Side-chain changes in a two-helix minibinder

Target, a protein or single domain from a protein/DNA complex, annotated with catalytic and helix-turn-helix motifs: MKKKKKKEPPLKTNKYRGEKWFPLLGHEKMYEISDYGRLKQIRTSSGQLIKIIQKGIKLKRNGRKELIVNVVSPKTGIANYVPLRFLMEMQFFDRQYVKPIDGDYTNLKLSNLVLVKIKKRTAIAKELL

Starting binder, the first working design: MTQEEYDIERLEFILENIEQNARQLKKKVKDGDLEMARRYLENLAEWLEMLAETIAIAEENSQ

The two are predicted to dock like this:
């Protein structure tokens, strides 16, 4: 289990070489999401990094691990628990279902994600809160 | 995973958030914190809308 407990050094956004950050859809003033599957909270006025959002782990009945992040709704101010995979789907795959190439659902690098199917619609009808 | 399993997984996730928001709404009403109760009610309404849309899509996908 990988823990992100950072309180001593200045925050660094360059943990992964070549990592690119994008304003999180529907949350552009508060969050950015990366092509390495990281989520960061930013200061609305400056875009400056406040913190890297820590990933929780939820163990599914079949033993599969799912990464969970806490994202605050800009409409209500209420924090919602969201699978990080779903945010990657929303951001990079037009809300379509994805699966990891290597079978590891905690490895959410964009290069490790492929579409599950190409159909008329997916079950993600709107941006996640 | 199959299409059906993905659709069910998504519905379960939405339902978990609905349950959590409903539980918090009940707590805030009991505590008399009506401003926070209203915020949780608004959040719950958004999740219910998502549930309705997702059920419709999942039904369509099951054809």
């Amino acid at each position: 289990m990988k823990k992100k407990k950072k309180k001593e050094p200045p925050l660094k956004t360059n943990k992964y070489r070549g990592e690119k950050w994008f304003p999180l859809l529907g949350h552009e003033k508060m969050y950015e999401i990366s092509d390495y599957g990281r989520l960061k909270q930013i200061r609305t006025s400056s875009g400056q990094l406040i913190k890297i959002i820590q990933k929780g782990i939820k163990l599914k009945r079949n033993g599969r691990k799912e990464l969970i992040v806490n994202v605050v709704s800009p409409k209500t101010g209420i924090a919602n628990y969201v699978p990080l995979r779903f945010l990657m789907e929303m951001q990079f795959f037009d809300r379509q279902y994805v699966k990891p190439i290597d079978g590891d659902y905690t490895n959410l690098k964009l290069s490790n994600l492929v579409l599950v199917k190409i159909k008329k619609r997916t079950a993600i009808a709107k941006e996640l809160l | 995973m199959t299409q059906e399993e993905y659709d069910i997984e998504r519905l379960e996730f939405i339902l978990e958030n609905i349950e959590q928001n409903a539980r918090q709404l009940k707590k805030k009403v009991k505590d008399g914190d009506l401003e926070m109760a209203r915020r949780y009610l608004e959040n719950l309404a958004e999740w219910l809308e998502m549930l309705a849309e997702t059920i419709a899509i999942a039904e369509e996908n099951s054809q």

The target site combines nonpolar and aromatic residues, including Ile78, Tyr81, Val82, Phe86 and Tyr97, with many lysines, arginines and a long terminal loop. All structures and outcomes here come from computation, and none has been checked by experiment. Changes always refer to the binder, and the partners they touch belong to the target.

Design 1. Binder Glu60, in helix 2, forms a salt bridge with Arg121. Will p.Glu60Tyr let the binder engage the target more strongly? Prediction: No, about as strongly. The tyrosine packs on Arg121, which suggests that the charge pair is dispensable.

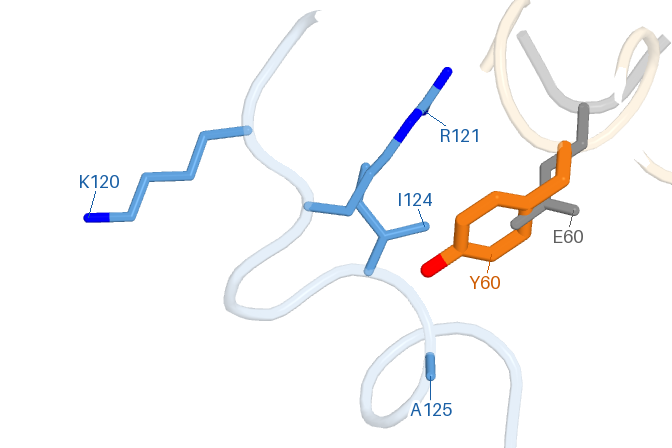
The p.Glu60Tyr change near target Lys120 and Arg121, with the old side chain gray, the new one orange and target residues blue. Only one of the repeated predictions is pictured each time, with dashes for its possible hydrogen bonds; some don't hold up in repeat predictions, and the text doesn't count them.

Design 2. Binder Asn61, late in helix 2, only grazes Arg121, Thr122 and Ala123. Is the p.Asn61Ser variant going to bind worse? Prediction: No, about equally. Serine brushes Lys119 and the binder shifts. At this stage there seems to be little contact to lose here.

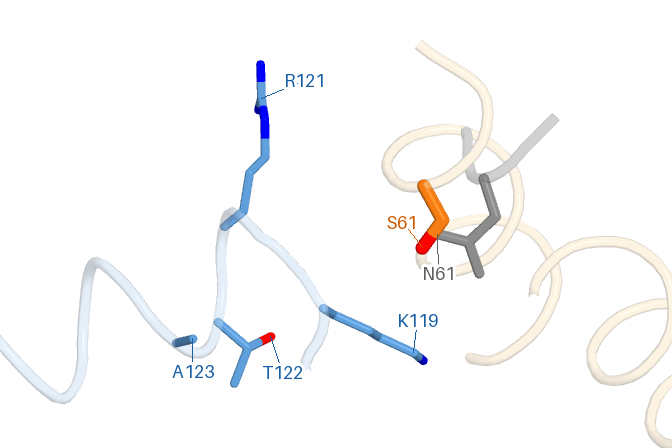
The p.Asn61Ser change with target Lys119, Arg121, Thr122 and Ala123.

Design 3. In binder helix 1, Gln3 skims Tyr97 and Lys119, Glu16 pairs with Lys58, and Asn17 hydrogen-bonds to the Tyr81 backbone. Quick sanity check on p.Gln3Tyr, p.Glu16Trp and p.Asn17Ile: gain, loss, or wash? Prediction: Wash. The binder repositions, with Trp16 against Leu59, Ile68 and Tyr81, Ile17 against Val82, and Tyr3 lacking a steady partner. New packing may offset the lost polar bonds.

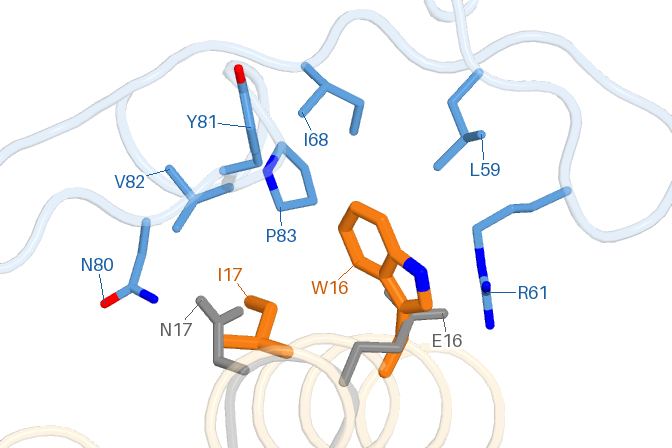
The p.Glu16Trp and p.Asn17Ile changes with target Leu59, Ile68, Tyr81 and Val82.

Design 4. Binder Phe13, in helix 1, rests on Val82, Pro83 and Phe86. After p.Phe13Gln, does the binder bind more or less avidly? Prediction: Apparently neither. Glutamine keeps the Pro83 contact and hydrogen-bonds to the Tyr81 backbone, perhaps compensating for the missing ring.

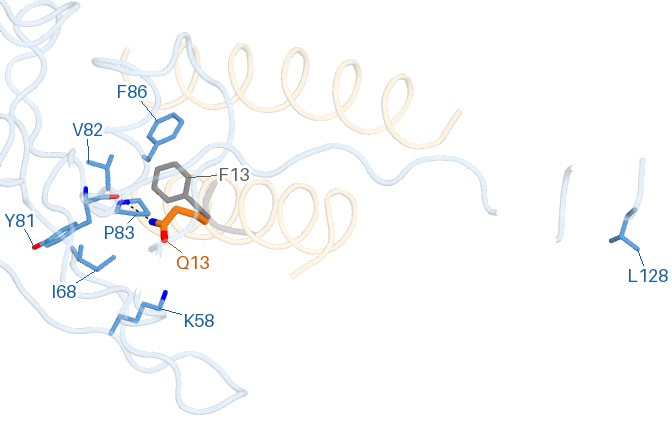
The p.Phe13Gln change with target Tyr81, Val82, Pro83 and Phe86.

Design 5. The working design still pairs its Glu60 with Arg121. Will p.Glu60Leu strengthen its hold? Prediction: No, the hold is about the same. Leucine finds no lasting partner and the binder shifts, again suggesting that this salt bridge contributes little.

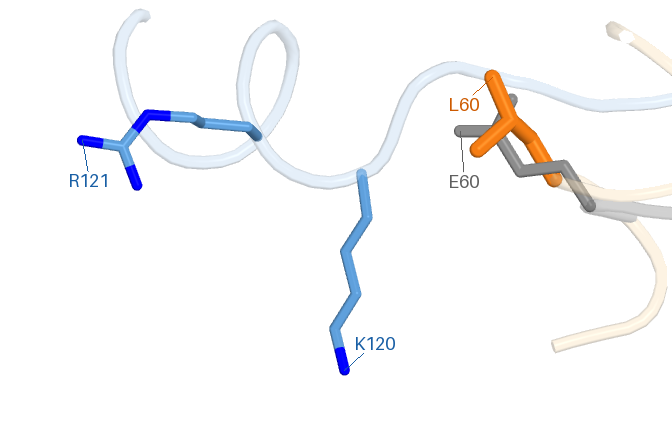
The p.Glu60Leu change with target Lys120 and Arg121.

Design 6. Binder Phe13 covers Val82, Pro83 and Phe86. In helix 2, Glu46 pairs with Lys75 and touches Leu129, while Ile57 lies on Arg121 and Ala123. Is a variant with p.Phe13Ala, p.Glu46Lys and p.Ile57Leu going to bind worse? Prediction: Yes, worse. Ala13 keeps only Phe86, while Lys46 and Leu57 merely graze His27 and Arg95, respectively. Lost packing and the charge reversal near Lys75 could both contribute.

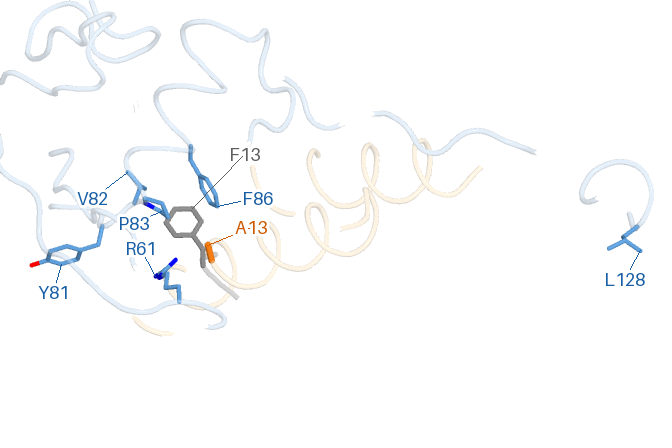
The p.Phe13Ala change with target Val82, Pro83 and Phe86.

Design 7. Binder Glu16 makes a salt bridge with Lys58. Quick check on p.Glu16Met: gain, loss, or wash? Prediction: Gain, and this becomes the working design. Methionine has no steady partner, so local contacts do not explain the result. Elsewhere, binder Gln3 gains hydrogen bonds to the backbone of Lys119 and Lys120, which may help.

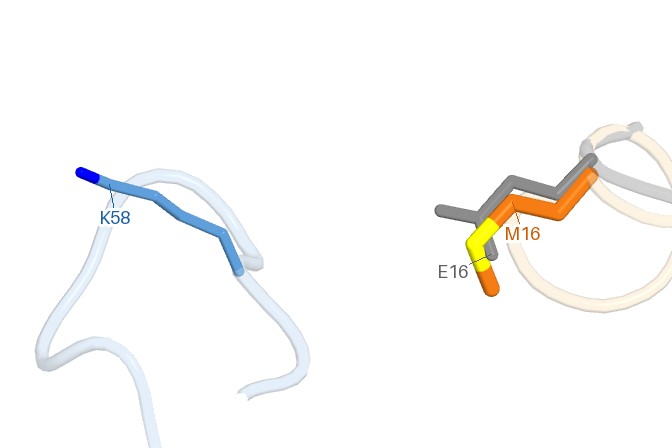
The p.Glu16Met change with target Lys58.

Design 8. In binder helix 1, Arg10 packs on Phe86 and Ile124 and pairs with Glu89, while Asn21 brushes Ile78 and Asn80. Binder Glu46 pairs with Lys75. After p.Arg10Tyr, p.Asn21Ser and p.Glu46Asp, is binding more or less avid? Prediction: More avid, it seems, and all three join the working design. Tyr10 packs on Phe86, Ala123 and Ile124 and hydrogen-bonds to the Ala125 backbone. Asp46 keeps the salt bridge and packs on Lys75 and Leu129, Ser21 has no steady contact, and binder Glu42 also engages Lys75. The ring plausibly suits its nonpolar neighbors, but no single change can be credited.

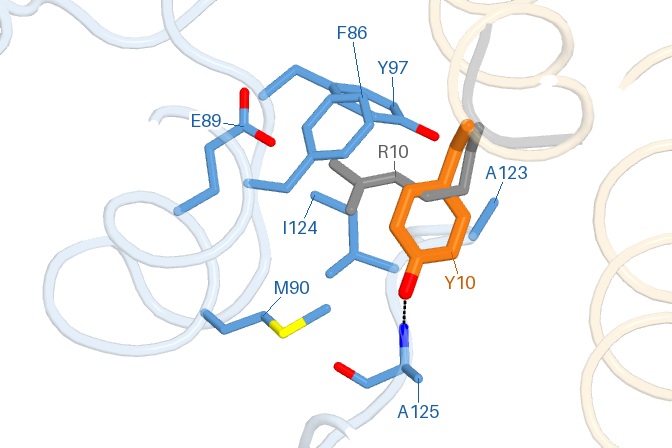
The p.Arg10Tyr change with target Phe86, Glu89, Ala123, Ile124 and Ala125.

Design 9. Binder Phe13 still sits on Val82, Pro83 and Phe86. Will p.Phe13Tyr let the binder engage more strongly? Prediction: No, far less strongly. Tyrosine keeps those partners and adds Tyr81, but binder Tyr10 loses Ala123 and Ala125, and Gln3 loses packing on Lys120. Since glutamine is tolerated in design 4, polarity alone is an unlikely cause; the longer side chain may disturb neighboring contacts.

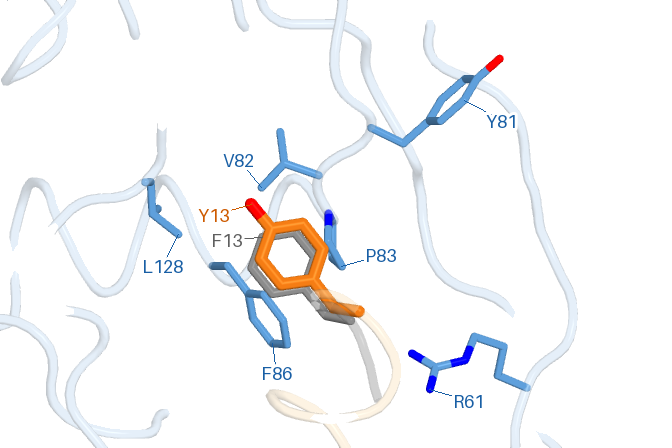
The p.Phe13Tyr change with target Tyr81, Val82, Pro83 and Phe86.

Design 10. Binder Glu42, in helix 2, lies against Lys75 and Thr76 and forms a salt bridge with the lysine. Is the p.Glu42Ser variant going to bind worse? Prediction: Yes, much worse. Serine only skims Thr76, probably lacking both the reach and the charge to hold Lys75.

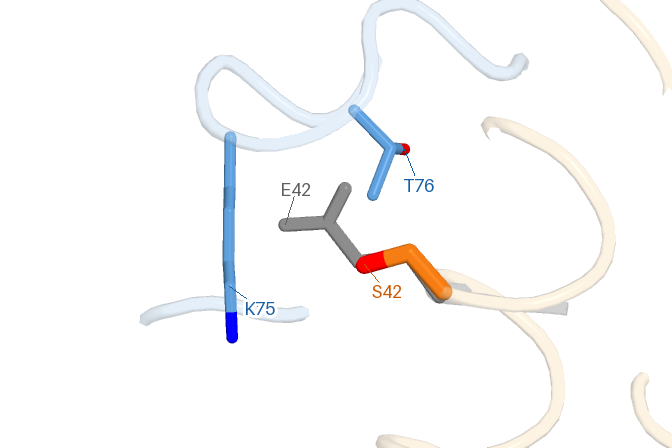
The p.Glu42Ser change with target Lys75 and Thr76.

Design 11. Binder Glu9, in helix 1, hydrogen-bonds to Asn62 and pairs with Arg64 and Arg85. Phe13 covers Val82, Pro83 and Phe86, and Glu60 grazes Lys120 and Arg121. Gain, loss, or wash for p.Glu9Asp, p.Phe13Leu and p.Glu60Gln? Prediction: A large loss. Asp9 keeps only Arg85 and sits near the like-charged Glu66, Leu13 keeps only Pro83, and Gln60 has no steady partner. Given the earlier tolerance at position 60, the shorter side chains at 9 and 13 are likelier causes.

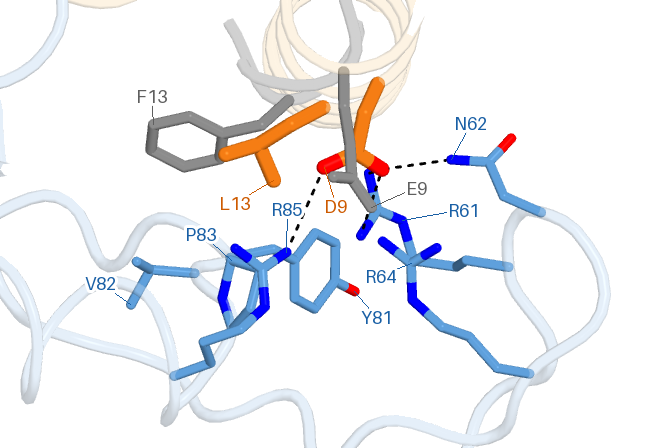
The p.Glu9Asp and p.Phe13Leu changes with target Asn62, Arg64, Pro83 and Arg85.

Design 12. Binder Tyr6, in helix 1, packs on Tyr97 and Val116. After p.Tyr6Arg, does the binder bind more or less avidly? Prediction: Far less avidly, it seems. Arginine pairs with Glu89 and touches Tyr97 and Ile118, but leaves Val116 and approaches the positive Arg85. Binder Asp7 also loses its hydrogen bond to Tyr97. A salt bridge appears to be a poor substitute for the ring's packing.

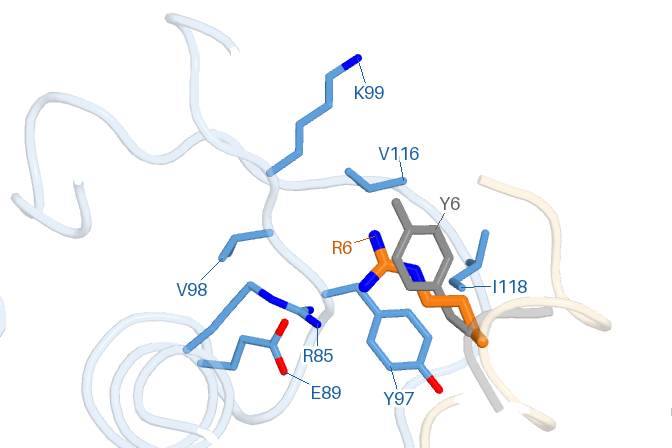
The p.Tyr6Arg change with target Arg85, Glu89, Tyr97, Val116 and Ile118.

Design 13. Binder Met50, in helix 2, rests on Ala125 and Leu129. Will p.Met50Lys tighten the interaction? Prediction: No, it weakens it. Lysine trades those partners for Leu128 and a hydrogen bond to the Glu127 backbone, and binder Asp46 also loses Leu129. This nonpolar patch probably prefers an uncharged side chain.

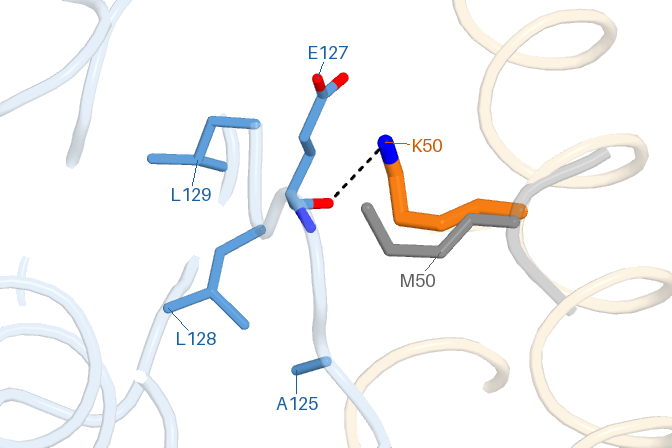
The p.Met50Lys change with target Ala125, Glu127, Leu128 and Leu129.

Design 14. Binder Asn61 now packs on Lys120, hydrogen-bonds to it through its own backbone, and bonds to the Arg121 backbone. Is the p.Asn61Asp variant going to bind worse? Prediction: Yes, worse. Aspartate forms salt bridges with Lys119 and Arg121, but those hydrogen bonds vanish, as do backbone bonds made by binder Gln3 and Tyr10. This network, absent when serine is tried in design 2, may be worth more than the charge pairs.

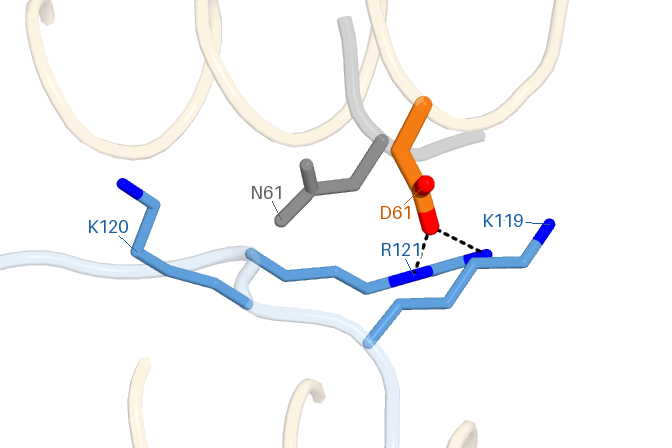
The p.Asn61Asp change with target Lys119, Lys120 and Arg121.

Design 15. Binder Tyr40, in helix 2, leans on Ile78. Quick check on p.Tyr40Phe: gain, loss, or wash? Prediction: A large loss. Phenylalanine still leans on Ile78, so its own contacts offer no explanation. Farther away, binder Gln3, Tyr10 and Asp46 each lose a contact with the terminal loop.

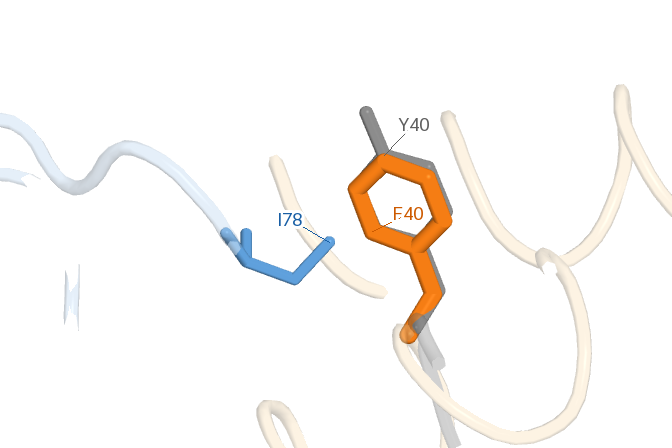
The p.Tyr40Phe change with target Ile78.

Design 16. Binder Gln3 packs on Ile118 and Lys120 and hydrogen-bonds to the backbone from Lys119 to Arg121. In helix 2, Asn43 bonds to Thr76 and Asn80 and touches Ile78, while Met50 rests on Ala125 and Leu129. After p.Gln3Glu, p.Asn43Ile and p.Met50Ala, is binding more or less avid? Prediction: Much less avid. The binder shifts, leaving Glu3 on Lys117, Ile43 on Thr76 and Ala50 on Ile124. Neither glutamate nor isoleucine can donate side-chain hydrogen bonds as the amides do, though the three effects cannot be separated.

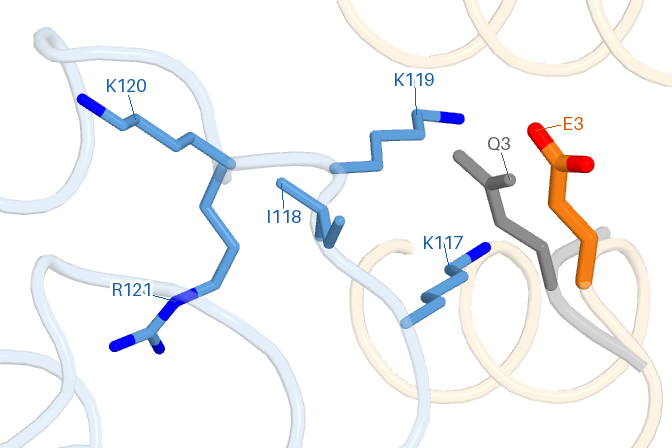
The p.Gln3Glu change with target Lys117, Ile118, Lys119, Lys120 and Arg121.

Design 17. Binder Tyr6 packs on Tyr97 and Val116, Glu12 in the same helix brushes Arg61 and Asn62, and terminal Gln63 grazes Lys120. Will p.Tyr6Asp, p.Glu12Thr and p.Gln63Asn let the binder engage more strongly? Prediction: No, far less strongly. The binder moves, and Asp6 pairs with Arg85 and keeps Tyr97 but loses Val116. Thr12 skims Arg61, and Asn63 has no steady partner. Losing the ring is a plausible cause, as in design 12, but is not isolated here.

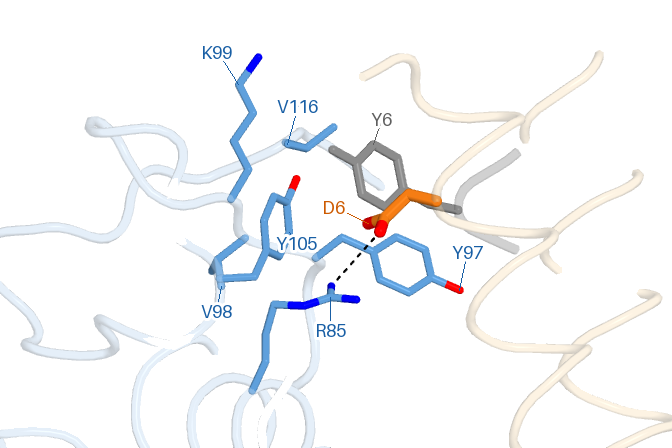
The p.Tyr6Asp change with target Arg85, Tyr97 and Val116.

The best overall is design 8, carrying p.Arg10Tyr, p.Glu16Met, p.Asn21Ser and p.Glu46Asp. It is predicted to bind far better than the start, with a confidently modelled interface in which binder Met16 now packs on Tyr81.

Final binder: MTQEEYDIEYLEFILMNIEQSARQLKKKVKDGDLEMARRYLENLADWLEMLAETIAIAEENSQ

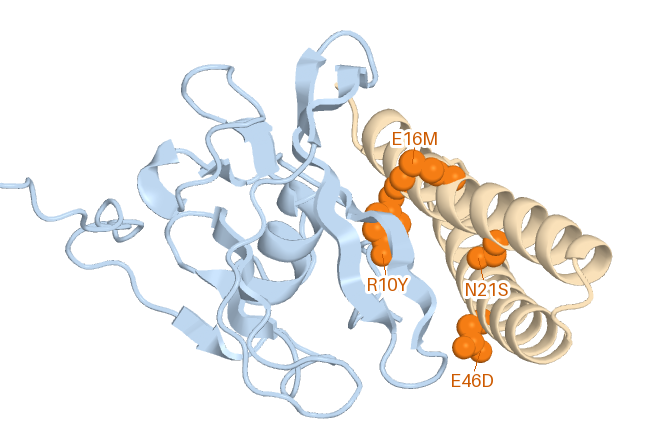
The whole final complex, with the target pale blue, the binder pale orange and side chains that differ from the start as orange spheres.

On binder helix 1, the predictions favor aromatic packing: Tyr6 on target Tyr97 and Val116, Tyr10 between target Phe86 and the terminal loop, and Phe13 on target Val82, Pro83 and Phe86. They prefer methionine to glutamate at 16 and, less certainly, a full-length glutamate at 9 for target Arg64 and Arg85.

On helix 2, they favor acids at 42 and 46 facing target Lys75, tyrosine at 40 beside target Ile78, and nonpolar Met50 against target Ala125 and Leu129. Neutral amides appear to suit positions 3 and 61, which bond to the loop backbone, and position 43, which bonds to target Thr76 and Asn80. Position 60 looks permissive. The predictions discourage charge at 6, 50 or 61, serine at 42, and even adding a hydroxyl to Phe13 or removing one from Tyr40.